Tuning an antibody against a TIGR03067 domain-containing protein

The starting design is an antibody Fv that sits against a TIGR03067 domain-containing protein from Pseudomonadota. Its heavy chain covers a largely hydrophobic surface, while its light chain meets a more polar edge. All structures and binding effects described here are computed, and none is measured.

Target sequence: MNPAAGEALEGTWVPVAASVSGQELAVAELRVARFVLEQGEYRIIDRDDQVVDSGNYTIDESVLPRQMDIIGVAGPNSGRVMLAIFELEGDRLTVCYDLERNERPADMQAKEDQLLLSITYARASSVLS

Starting design: VH: QVQLQESGPGLVKPSETLSLTCTVSGFELWGPHDHWVRQAPGKGLEWLGVILPSGRTYYNTPFTSRLTISVDTSKNQFSLKLSSVTAADTAVYYCARDYLLIIEHWGQGTLVTVSS VL: EIVLTQSPDFQSVTPKEKVTITCRASQSVSSYLHWYQQKPDQSPKLLIKHASTLQSGIPSRFSGSGSGTDFTLTINSLEAEDAATYYCQQSKNYPRTFGQGTKLEIK

Backbone model:
């Protein structure tokens, strides 16, 4: 029982890049300022330091790409399960969602004809200077 | 699910400021952008401008000197002010919210008549 | 500013006909081109996004194609409720722009 990847996901994540359908979206235009993963729970914190969405998450690392289910409990995602894939490399976490069909994306590459949201985060401690 | 509703006076006198508020129910995490679009009677859709989550605005070129879009996040509202109106500003005004950069959710529209 | 020019401006159509509406952009918008339907006294309704992706709940008789500067909306068997004005709209750049509209009426 050593969920090393699950432990590596723990912490506070700050957006550093985003795209929608292959089109770059400046991170200043995201309402998400921090994505917190802690003991199977997630929180979304906005630029005013308010928790605006929260719930649970689960991961499946037995398949590629690795999967994350984001299960909303409070806020705009309450009652929704967002089927995502993720890539974790050191202090960088990329999460990709197909919000159009509520289906899990097949790969991390967003196509112009898909409503795929991709957000790359840096661990909060790694972005402070 | 996102719903939008315009509110404000339906009659505005020439030279005055047209002021509308859009109340949004629902919340988008990924960068909902809030737009104003208008349609003069019998004419096509005219994009007026947008306010972004950062507070940054973009306005359509003819309106840059007269248009102000602002947001009140504590009330889930965004607003339009169009100064120095004339009869040419008579239109149905729609607020709209994009979802991931695509304008998807529209209010019902409100007719504003500019008349002396 | 990206100008979108639709053709035709108006078309009187018979039910069950195939209808084609075009949208030409003054510069490339890649696939960031969307189509809206507006019935009289109603708000616009999103039909097609990213040139070719059908919005959920839209009948499959609607389809879209194109990329770059030339785009097409097709209705493959017109129904009476399709009488409406259709607009293309680009999301490549600010300002956002709409085409001038194409009005379809039933003969």
């Amino acid at each position: 029982m050593n969920p090393a990847a699950g432990e590596a996901l723990e912490g506070t994540w700050v957006p550093v890049a985003a795209s929608v359908s292959g089109q770059e979206l400046a991170v200043a235009e995201l309402r998400v300022a921090r994505f917190v993963l802690e003991q199977g729970e997630y929180r979304i914190i906005d630029r005013d330091d308010q928790v605006v969405d929260s719930g649970n998450y689960t991961i499946d690392e037995s398949v590629l790409p690795r999967q994350m289910d984001i299960i909303g409990v409070a806020g705009p995602n309450s009652g929704r399960v967002m089927l995502a894939i993720f890539e974790l490399e050191g202090d960088r976490l990329t999460v990709c969602y197909d919000l159009e069909r509520n289906e899990r994306p097949a790969d991390m590459q967003a196509k112009e004809d898909q409503l795929l949201l991709s957000i790359t985060y840096a661990r909060a401690s790694s972005v402070l200077s | 699910q996102v719903q939008l509703q315009e509110s404000g006076p339906g009659l505005v006198k020439p030279s005055e400021t047209l002021s509308l508020t859009c109340t949004v129910s629902g919340f988008e995490l990924w960068g909902p952008h809030d737009h104003w679009v208008r349609q003069a009677p019998g004419k096509g859709l005219e994009w007026l401008g947008v306010i972004l989550p950062s507070g940054r605005t973009y306005y359509n070129t003819p309106f840059t000197s007269r248009l102000t879009i602002s947001v009140d996040t504590s009330k889930n509202q965004f607003s339009l002010k169009l100064s120095s109106v004339t009869a040419a500003d008579t239109a149905v005004y729609y607020c709209a919210r994009d979802y991931l950069l695509i304008i998807e959710h529209w209010g019902q529209g409100t007719l504003v008549t500019v008349s002396s | 500013e990206i100008v979108l020019t639709q053709s035709p401006d108006f078309q009187s159509v018979t039910p069950k006909e195939k209808v084609t509406i075009t949208c030409r952009a003054s510069q490339s918008v890649s696939s960031y081109l969307h189509w809206y339907q507006q019935k009289p006294d109603q708000s616009p309704k999103l039909l097609i996004k990213h040139a070719s992706t059908l919005q959920s709940g839209i009948p499959s008789r609607f389809s879209g194609s194109g990329s770059g500067t030339d785009f097409t909306l097709t209705i493959n068997s017109l129904e009476a409720e399709d009488a409406a004005t259709y607009y293309c709209q680009q999301s490549k750049n600010y300002p956002r722009t709409f085409g001038q509209g194409t009005k379809l009426e039933i003969k």

Numbering runs sequentially along each chain, without an antibody scheme. In CDR-H1, heavy Phe27 and Leu29 lie against target Pro76, and heavy Trp30 reaches target Tyr97, Leu99 and Leu117. CDR-H2 gathers around target Glu29, and heavy Leu100 in CDR-H3 rests on target Val20, Leu115 and Leu117. The light chain meets target Gln23, Glu100, Glu112 and Asp113. Each step mutates the working design, the best so far, and is compared with it.

Step 1 is heavy p.Pro53Glu in CDR-H2, where the proline rests against target Glu29. Our model estimates that it boosts binding, and it is carried forward. The glutamate keeps that contact, hydrogen-bonds to Glu29 through its backbone and forms a salt bridge with target Arg31. Pairing with this positive charge probably explains the gain.

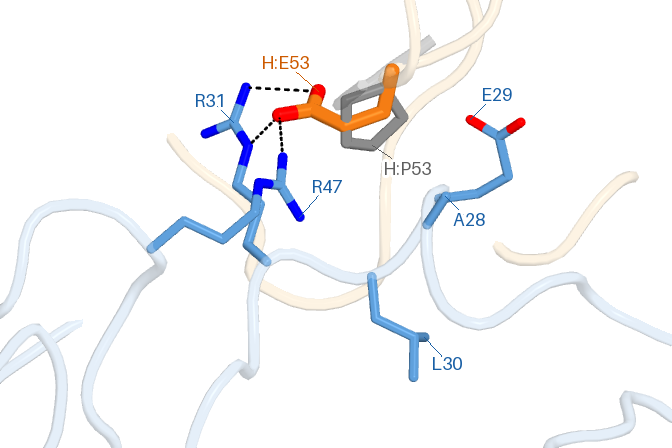
Heavy p.Pro53Glu, with the old side chain gray, the new one orange, and target residues including Glu29 and Arg31 blue. Only one of the repeated predictions is pictured each time, with dashes for its possible hydrogen bonds; the description keeps to bonds found in a majority of the models.

Step 2 is heavy p.Gly31Ala in CDR-H1, where the glycine grazes target Glu29 and Arg31. I'd call it a predicted winner for binding, and it is kept. Alanine only brushes target Leu25, Glu29 and Leu30, but neighboring heavy Trp30 gains contact with target Met82 and a backbone hydrogen bond to target Arg31. Being less flexible than glycine, alanine may settle the loop.

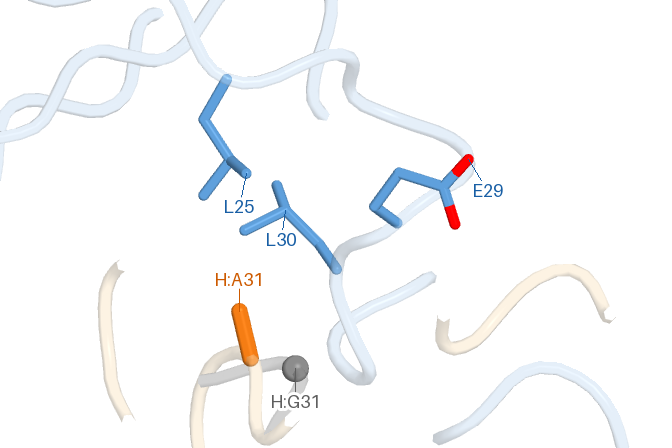
Heavy p.Gly31Ala beside target Leu25, Glu29 and Leu30.

Step 3 is light p.Ser30His + p.Tyr32Arg in CDR-L1. The serine grazes target Glu112, while the tyrosine contacts target Gln23 and Glu112 and hydrogen-bonds to the backbone of target Ser21. The predicted effect on binding is a reduction, so both are dropped. Histidine hydrogen-bonds to Glu112 and arginine to Gln23, but light Ser91 loses its bond to Gln23. The new bonds may not repay what is disturbed.

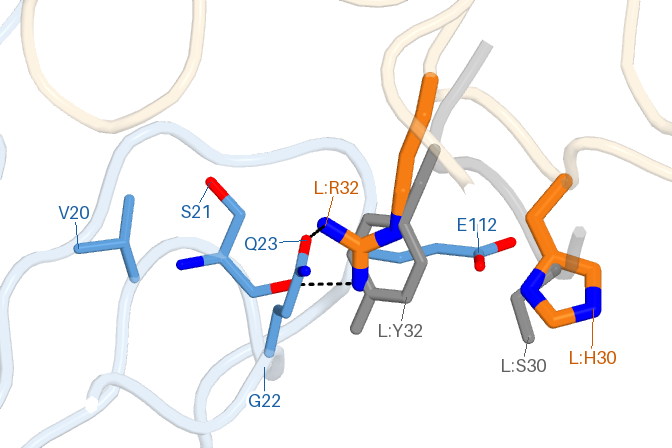
Light p.Ser30His + p.Tyr32Arg with target Ser21, Gln23 and Glu112.

Step 4 is light p.Tyr32Arg + p.Leu54Ile, changing the same tyrosine and a CDR-L2 leucine with no lasting target contact. Our model estimates that the pair diminishes binding, and it is discarded. Isoleucine also stays clear of the target. Arginine forms a salt bridge with target Glu112, yet light Ser91 again loses its bond. Removing the aromatic ring is a plausible cost in both steps, though neither isolates it.

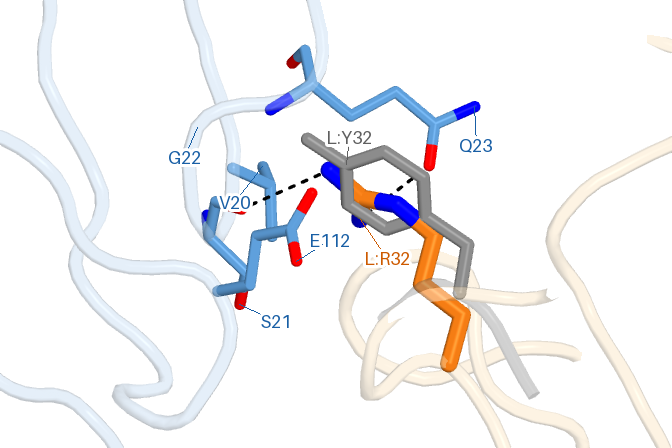
Light p.Tyr32Arg near target Ser21, Gln23 and Glu112.

Step 5 is light p.Ser56Thr in CDR-L2, where the serine just reaches target Glu100. I'd call it neutral for predicted binding, so serine stays. Threonine makes the same glancing contact, probably too peripheral for an extra methyl group to matter.

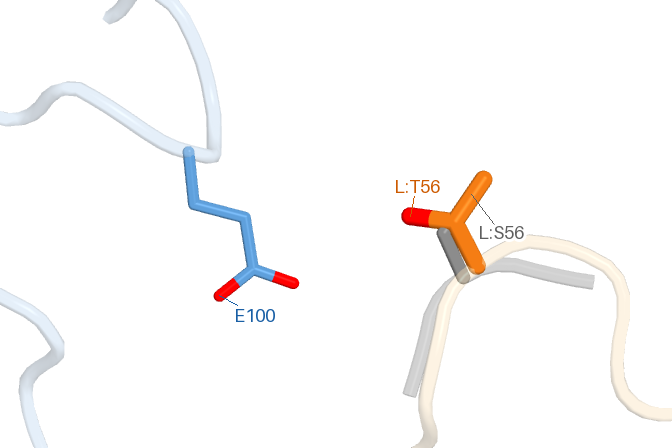
Light p.Ser56Thr beside target Glu100.

Step 6 is heavy p.Pro32Gly + light p.Ser91Asn. The CDR-H1 proline leans on target Arg31, and the CDR-L3 serine hydrogen-bonds to target Gln23 through its backbone. The computed effect on binding is neutral, and neither is kept. Asparagine preserves the backbone bond. Glycine gives up Arg31, while heavy His33 picks up target Glu29, perhaps in compensation.

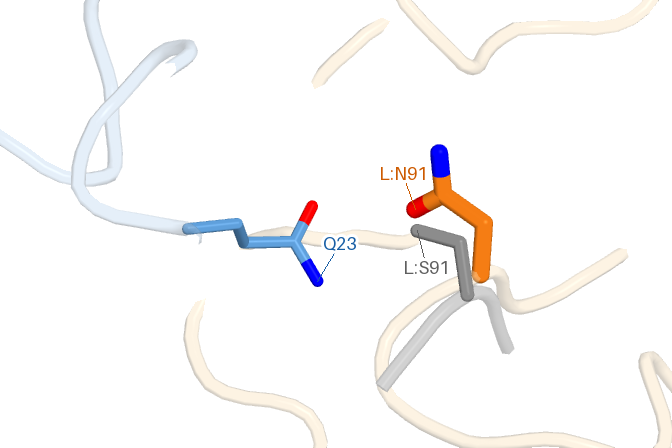
Light p.Ser91Asn beside target Gln23.

Step 7 is heavy p.Glu53Asp, shortening the side chain that touches target Glu29 and pairs with target Arg31. Our model estimates that it greatly diminishes binding, so glutamate stays. Aspartate forms salt bridges with both target Arg31 and Arg47, but loses the packing and the backbone bond to Glu29. Charge alone seems insufficient: glutamate's extra methylene may let the loop pair and pack at once.

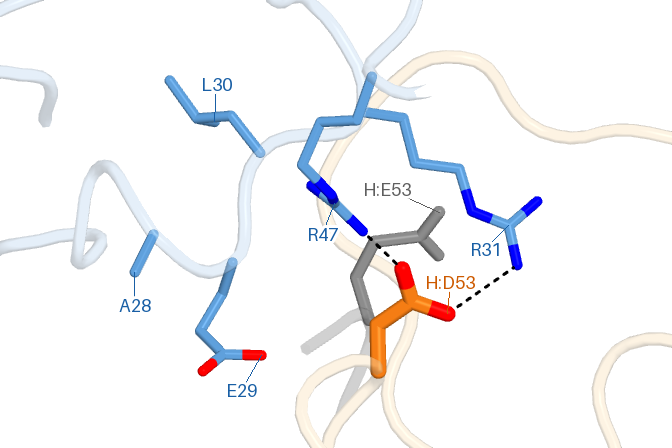
Heavy p.Glu53Asp with target Glu29, Arg31 and Arg47.

Step 8 is heavy p.Trp30Val. In the working design, this tryptophan nestles among target Val32, Ile44, Met82, Tyr97, Leu117 and Ile119. I'd call the mutation a major loser for predicted binding, and it is rejected. The variant cannot be placed reliably on the target, so its contacts are unknown. Valine is probably much too small to fill this hydrophobic pocket.

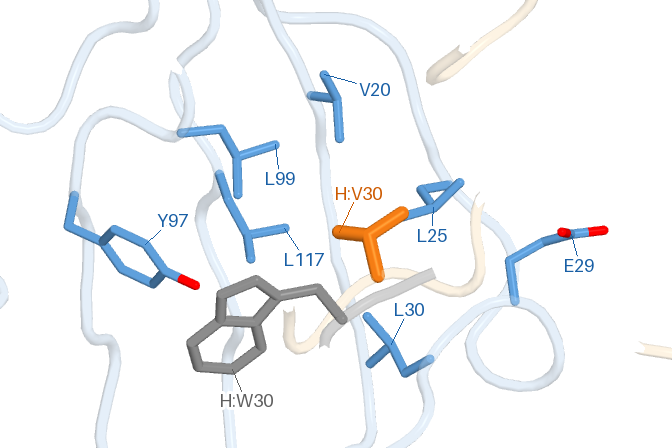
Heavy p.Trp30Val with target Tyr97, Leu99 and Leu117.

Step 9 is heavy p.Leu52Tyr in CDR-H2, where leucine lies against target Glu29. The predicted effect on binding is a large reduction, so leucine remains. Tyrosine still touches Glu29, but heavy Glu53 loses its packing there and heavy Ser54 its backbone bond. The bulky ring may push the loop out of position.

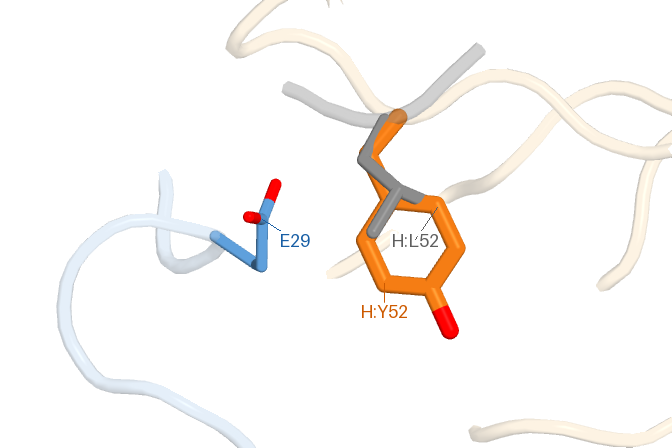
Heavy p.Leu52Tyr beside target Glu29.

Step 10 is heavy p.Leu52Ile, at the same contact with target Glu29. Our model estimates that binding is essentially unchanged, and the working design stands. Isoleucine keeps the contact. Heavy Glu53 and Ser54 lose their backbone bonds to Glu29, while heavy His33 gains a bond and packing there. A side chain of equal size seems to allow an even trade.

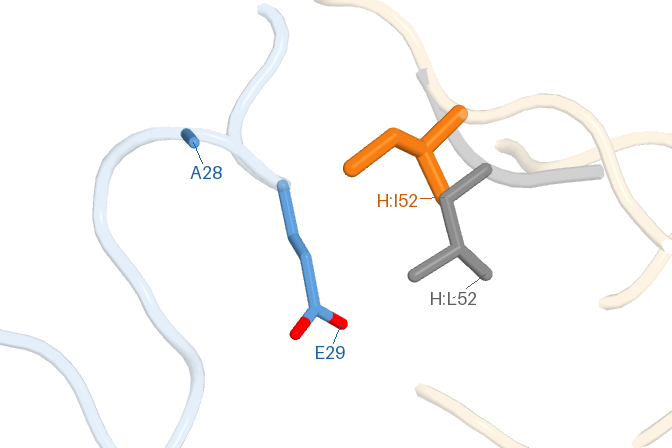
Heavy p.Leu52Ile near target Ala28 and Glu29.

Step 11 is heavy p.Pro32Tyr + light p.Tyr32Phe. The proline touches target Arg31, and the light tyrosine meets target Ser21, Gln23 and Glu112. I'd call the pair a predicted winner, and both are carried forward. Heavy Tyr32 lies against Arg31 and adds a backbone hydrogen bond to it. Light Phe32 loses the hydrogen bond to Ser21 but rests on Ser21 and Gln23, while light His50 gains a bond to the Glu112 backbone. Either mutation, or both, could supply the benefit.

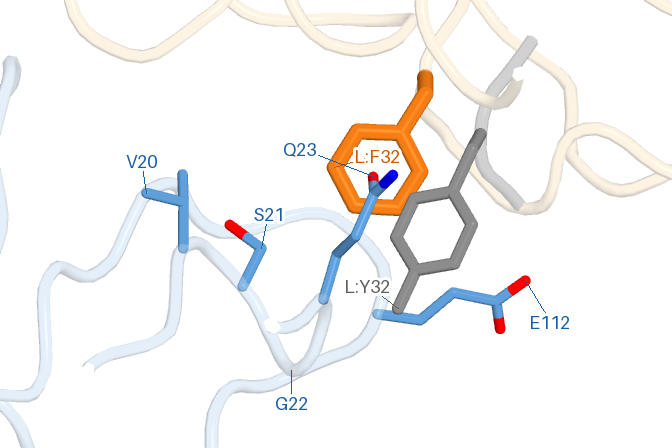
Light p.Tyr32Phe with target Ser21, Gln23 and Glu112.

Step 12 is heavy p.Ala31Trp, where alanine now sits against target Leu30. Judged against the working design, the predicted effect on binding is a large reduction, so alanine stays. Tryptophan reaches further, to target residues including Ala18, Leu25, Leu117 and Ile119, while heavy Trp30 loses target Met82. A second large ring probably crowds the first, despite the added contacts.

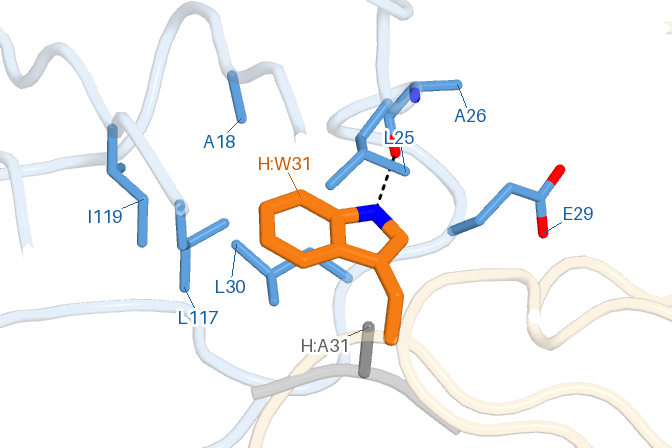
Heavy p.Ala31Trp among target Ala18, Leu25, Leu30, Leu117 and Ile119.

Step 13 is heavy p.Leu52Phe, again replacing the leucine on target Glu29. Our model estimates that it diminishes binding, and it is dropped. Phenylalanine keeps the contact, while heavy Glu53 and Ser54 lose their backbone bonds to Glu29. Isoleucine loses these too without a predicted penalty, so aromatic bulk is the likelier cause.

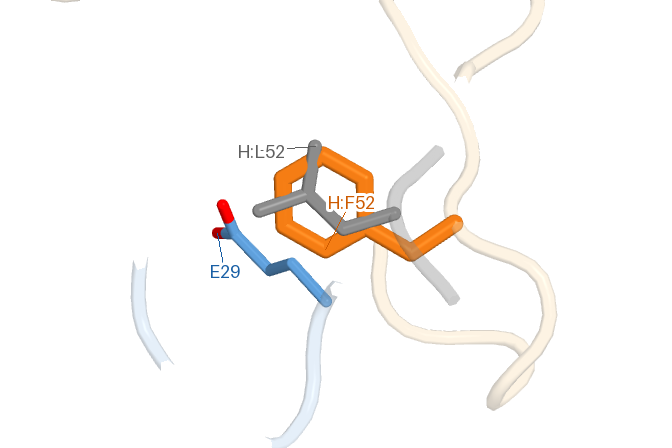
Heavy p.Leu52Phe beside target Glu29.

Step 14 is heavy p.His33Ala + light p.Phe32Tyr. The CDR-H1 histidine touches target Glu29, and the phenylalanine touches target Ser21 and Gln23. I'd call the pair neutral for modelled binding, and neither is adopted. Alanine lets go of Glu29, while tyrosine hydrogen-bonds to the backbones of Ser21 and Gln23. The changes may cancel, or each may matter little.

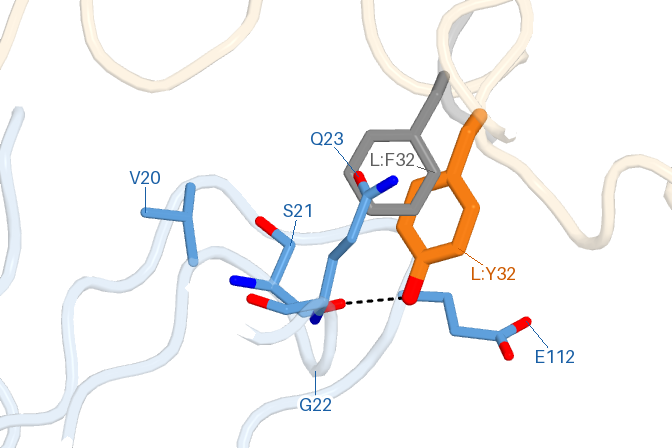
Light p.Phe32Tyr near target Ser21, Gln23 and Glu112.

Step 15 is heavy p.Leu100Gly in CDR-H3, where leucine now covers target Val20 and Leu99. The computed effect on binding is a large reduction, so leucine is retained. No dependable bound arrangement emerges for this variant. Glycine removes the hydrophobic side chain and may also loosen the loop.

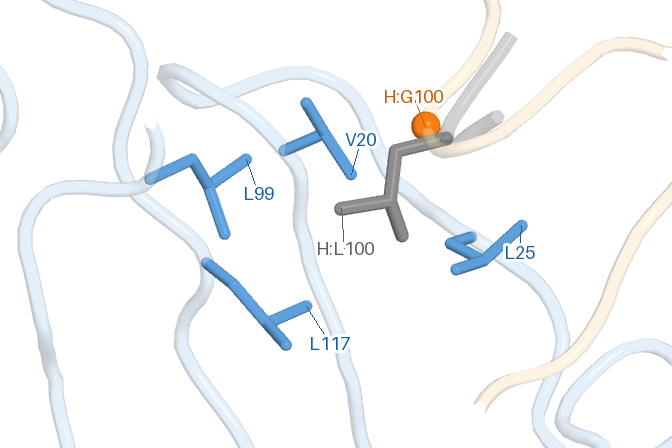
Heavy p.Leu100Gly laid onto the earlier design's pose, with target Val20, Leu25, Leu99 and Leu117.

Step 16 is heavy p.Tyr32Arg + light p.Ser31Gly. The tyrosine lies against and hydrogen-bonds to target Arg31, and the CDR-L1 serine skims target Glu112 and Asp113. Our model estimates that binding stays about the same, and the working design is unchanged. Neither new residue keeps a lasting target contact. Heavy Glu28 regains a backbone bond to Arg31, which may offset the loss.

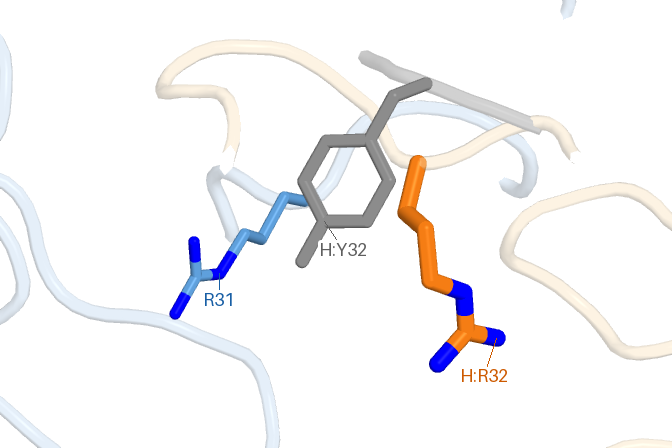
Heavy p.Tyr32Arg beside target Arg31.

The best design overall comes from step 11 and carries heavy p.Gly31Ala + p.Pro32Tyr + p.Pro53Glu with light p.Tyr32Phe. It is predicted to bind far better than the start, and its interface is modelled with confidence.

Final design: VH: QVQLQESGPGLVKPSETLSLTCTVSGFELWAYHDHWVRQAPGKGLEWLGVILESGRTYYNTPFTSRLTISVDTSKNQFSLKLSSVTAADTAVYYCARDYLLIIEHWGQGTLVTVSS VL: EIVLTQSPDFQSVTPKEKVTITCRASQSVSSFLHWYQQKPDQSPKLLIKHASTLQSGIPSRFSGSGSGTDFTLTINSLEAEDAATYYCQQSKNYPRTFGQGTKLEIK

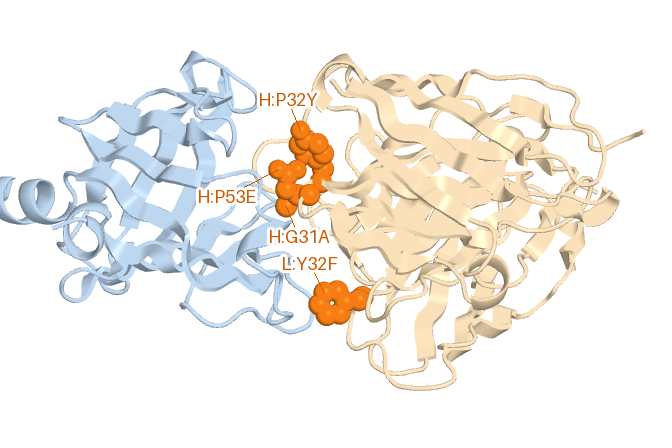
The final complex, with the target pale blue, the binder pale orange and the side chains that differ from the start as orange spheres.

For this target, the predictions favor two hydrophobic anchors: a large aromatic at heavy 30, in the pocket around target Tyr97 and Leu117, and leucine at heavy 100, over target Val20 and Leu99. Around them, they favor a small alanine at heavy 31, an aliphatic leucine or isoleucine at heavy 52, and glutamate at heavy 53 to engage target Glu29 and Arg31. Light 32 appears to suit an aromatic ring against target Gln23, while heavy 32 and light 56 seem more tolerant.

The predictions argue against shrinking either anchor, shortening heavy Glu53, placing bulky rings at heavy 31 or 52 and, less certainly, putting arginine at light 32. An extra salt bridge or a broader contact is not expected to help if it unseats the neighboring residues.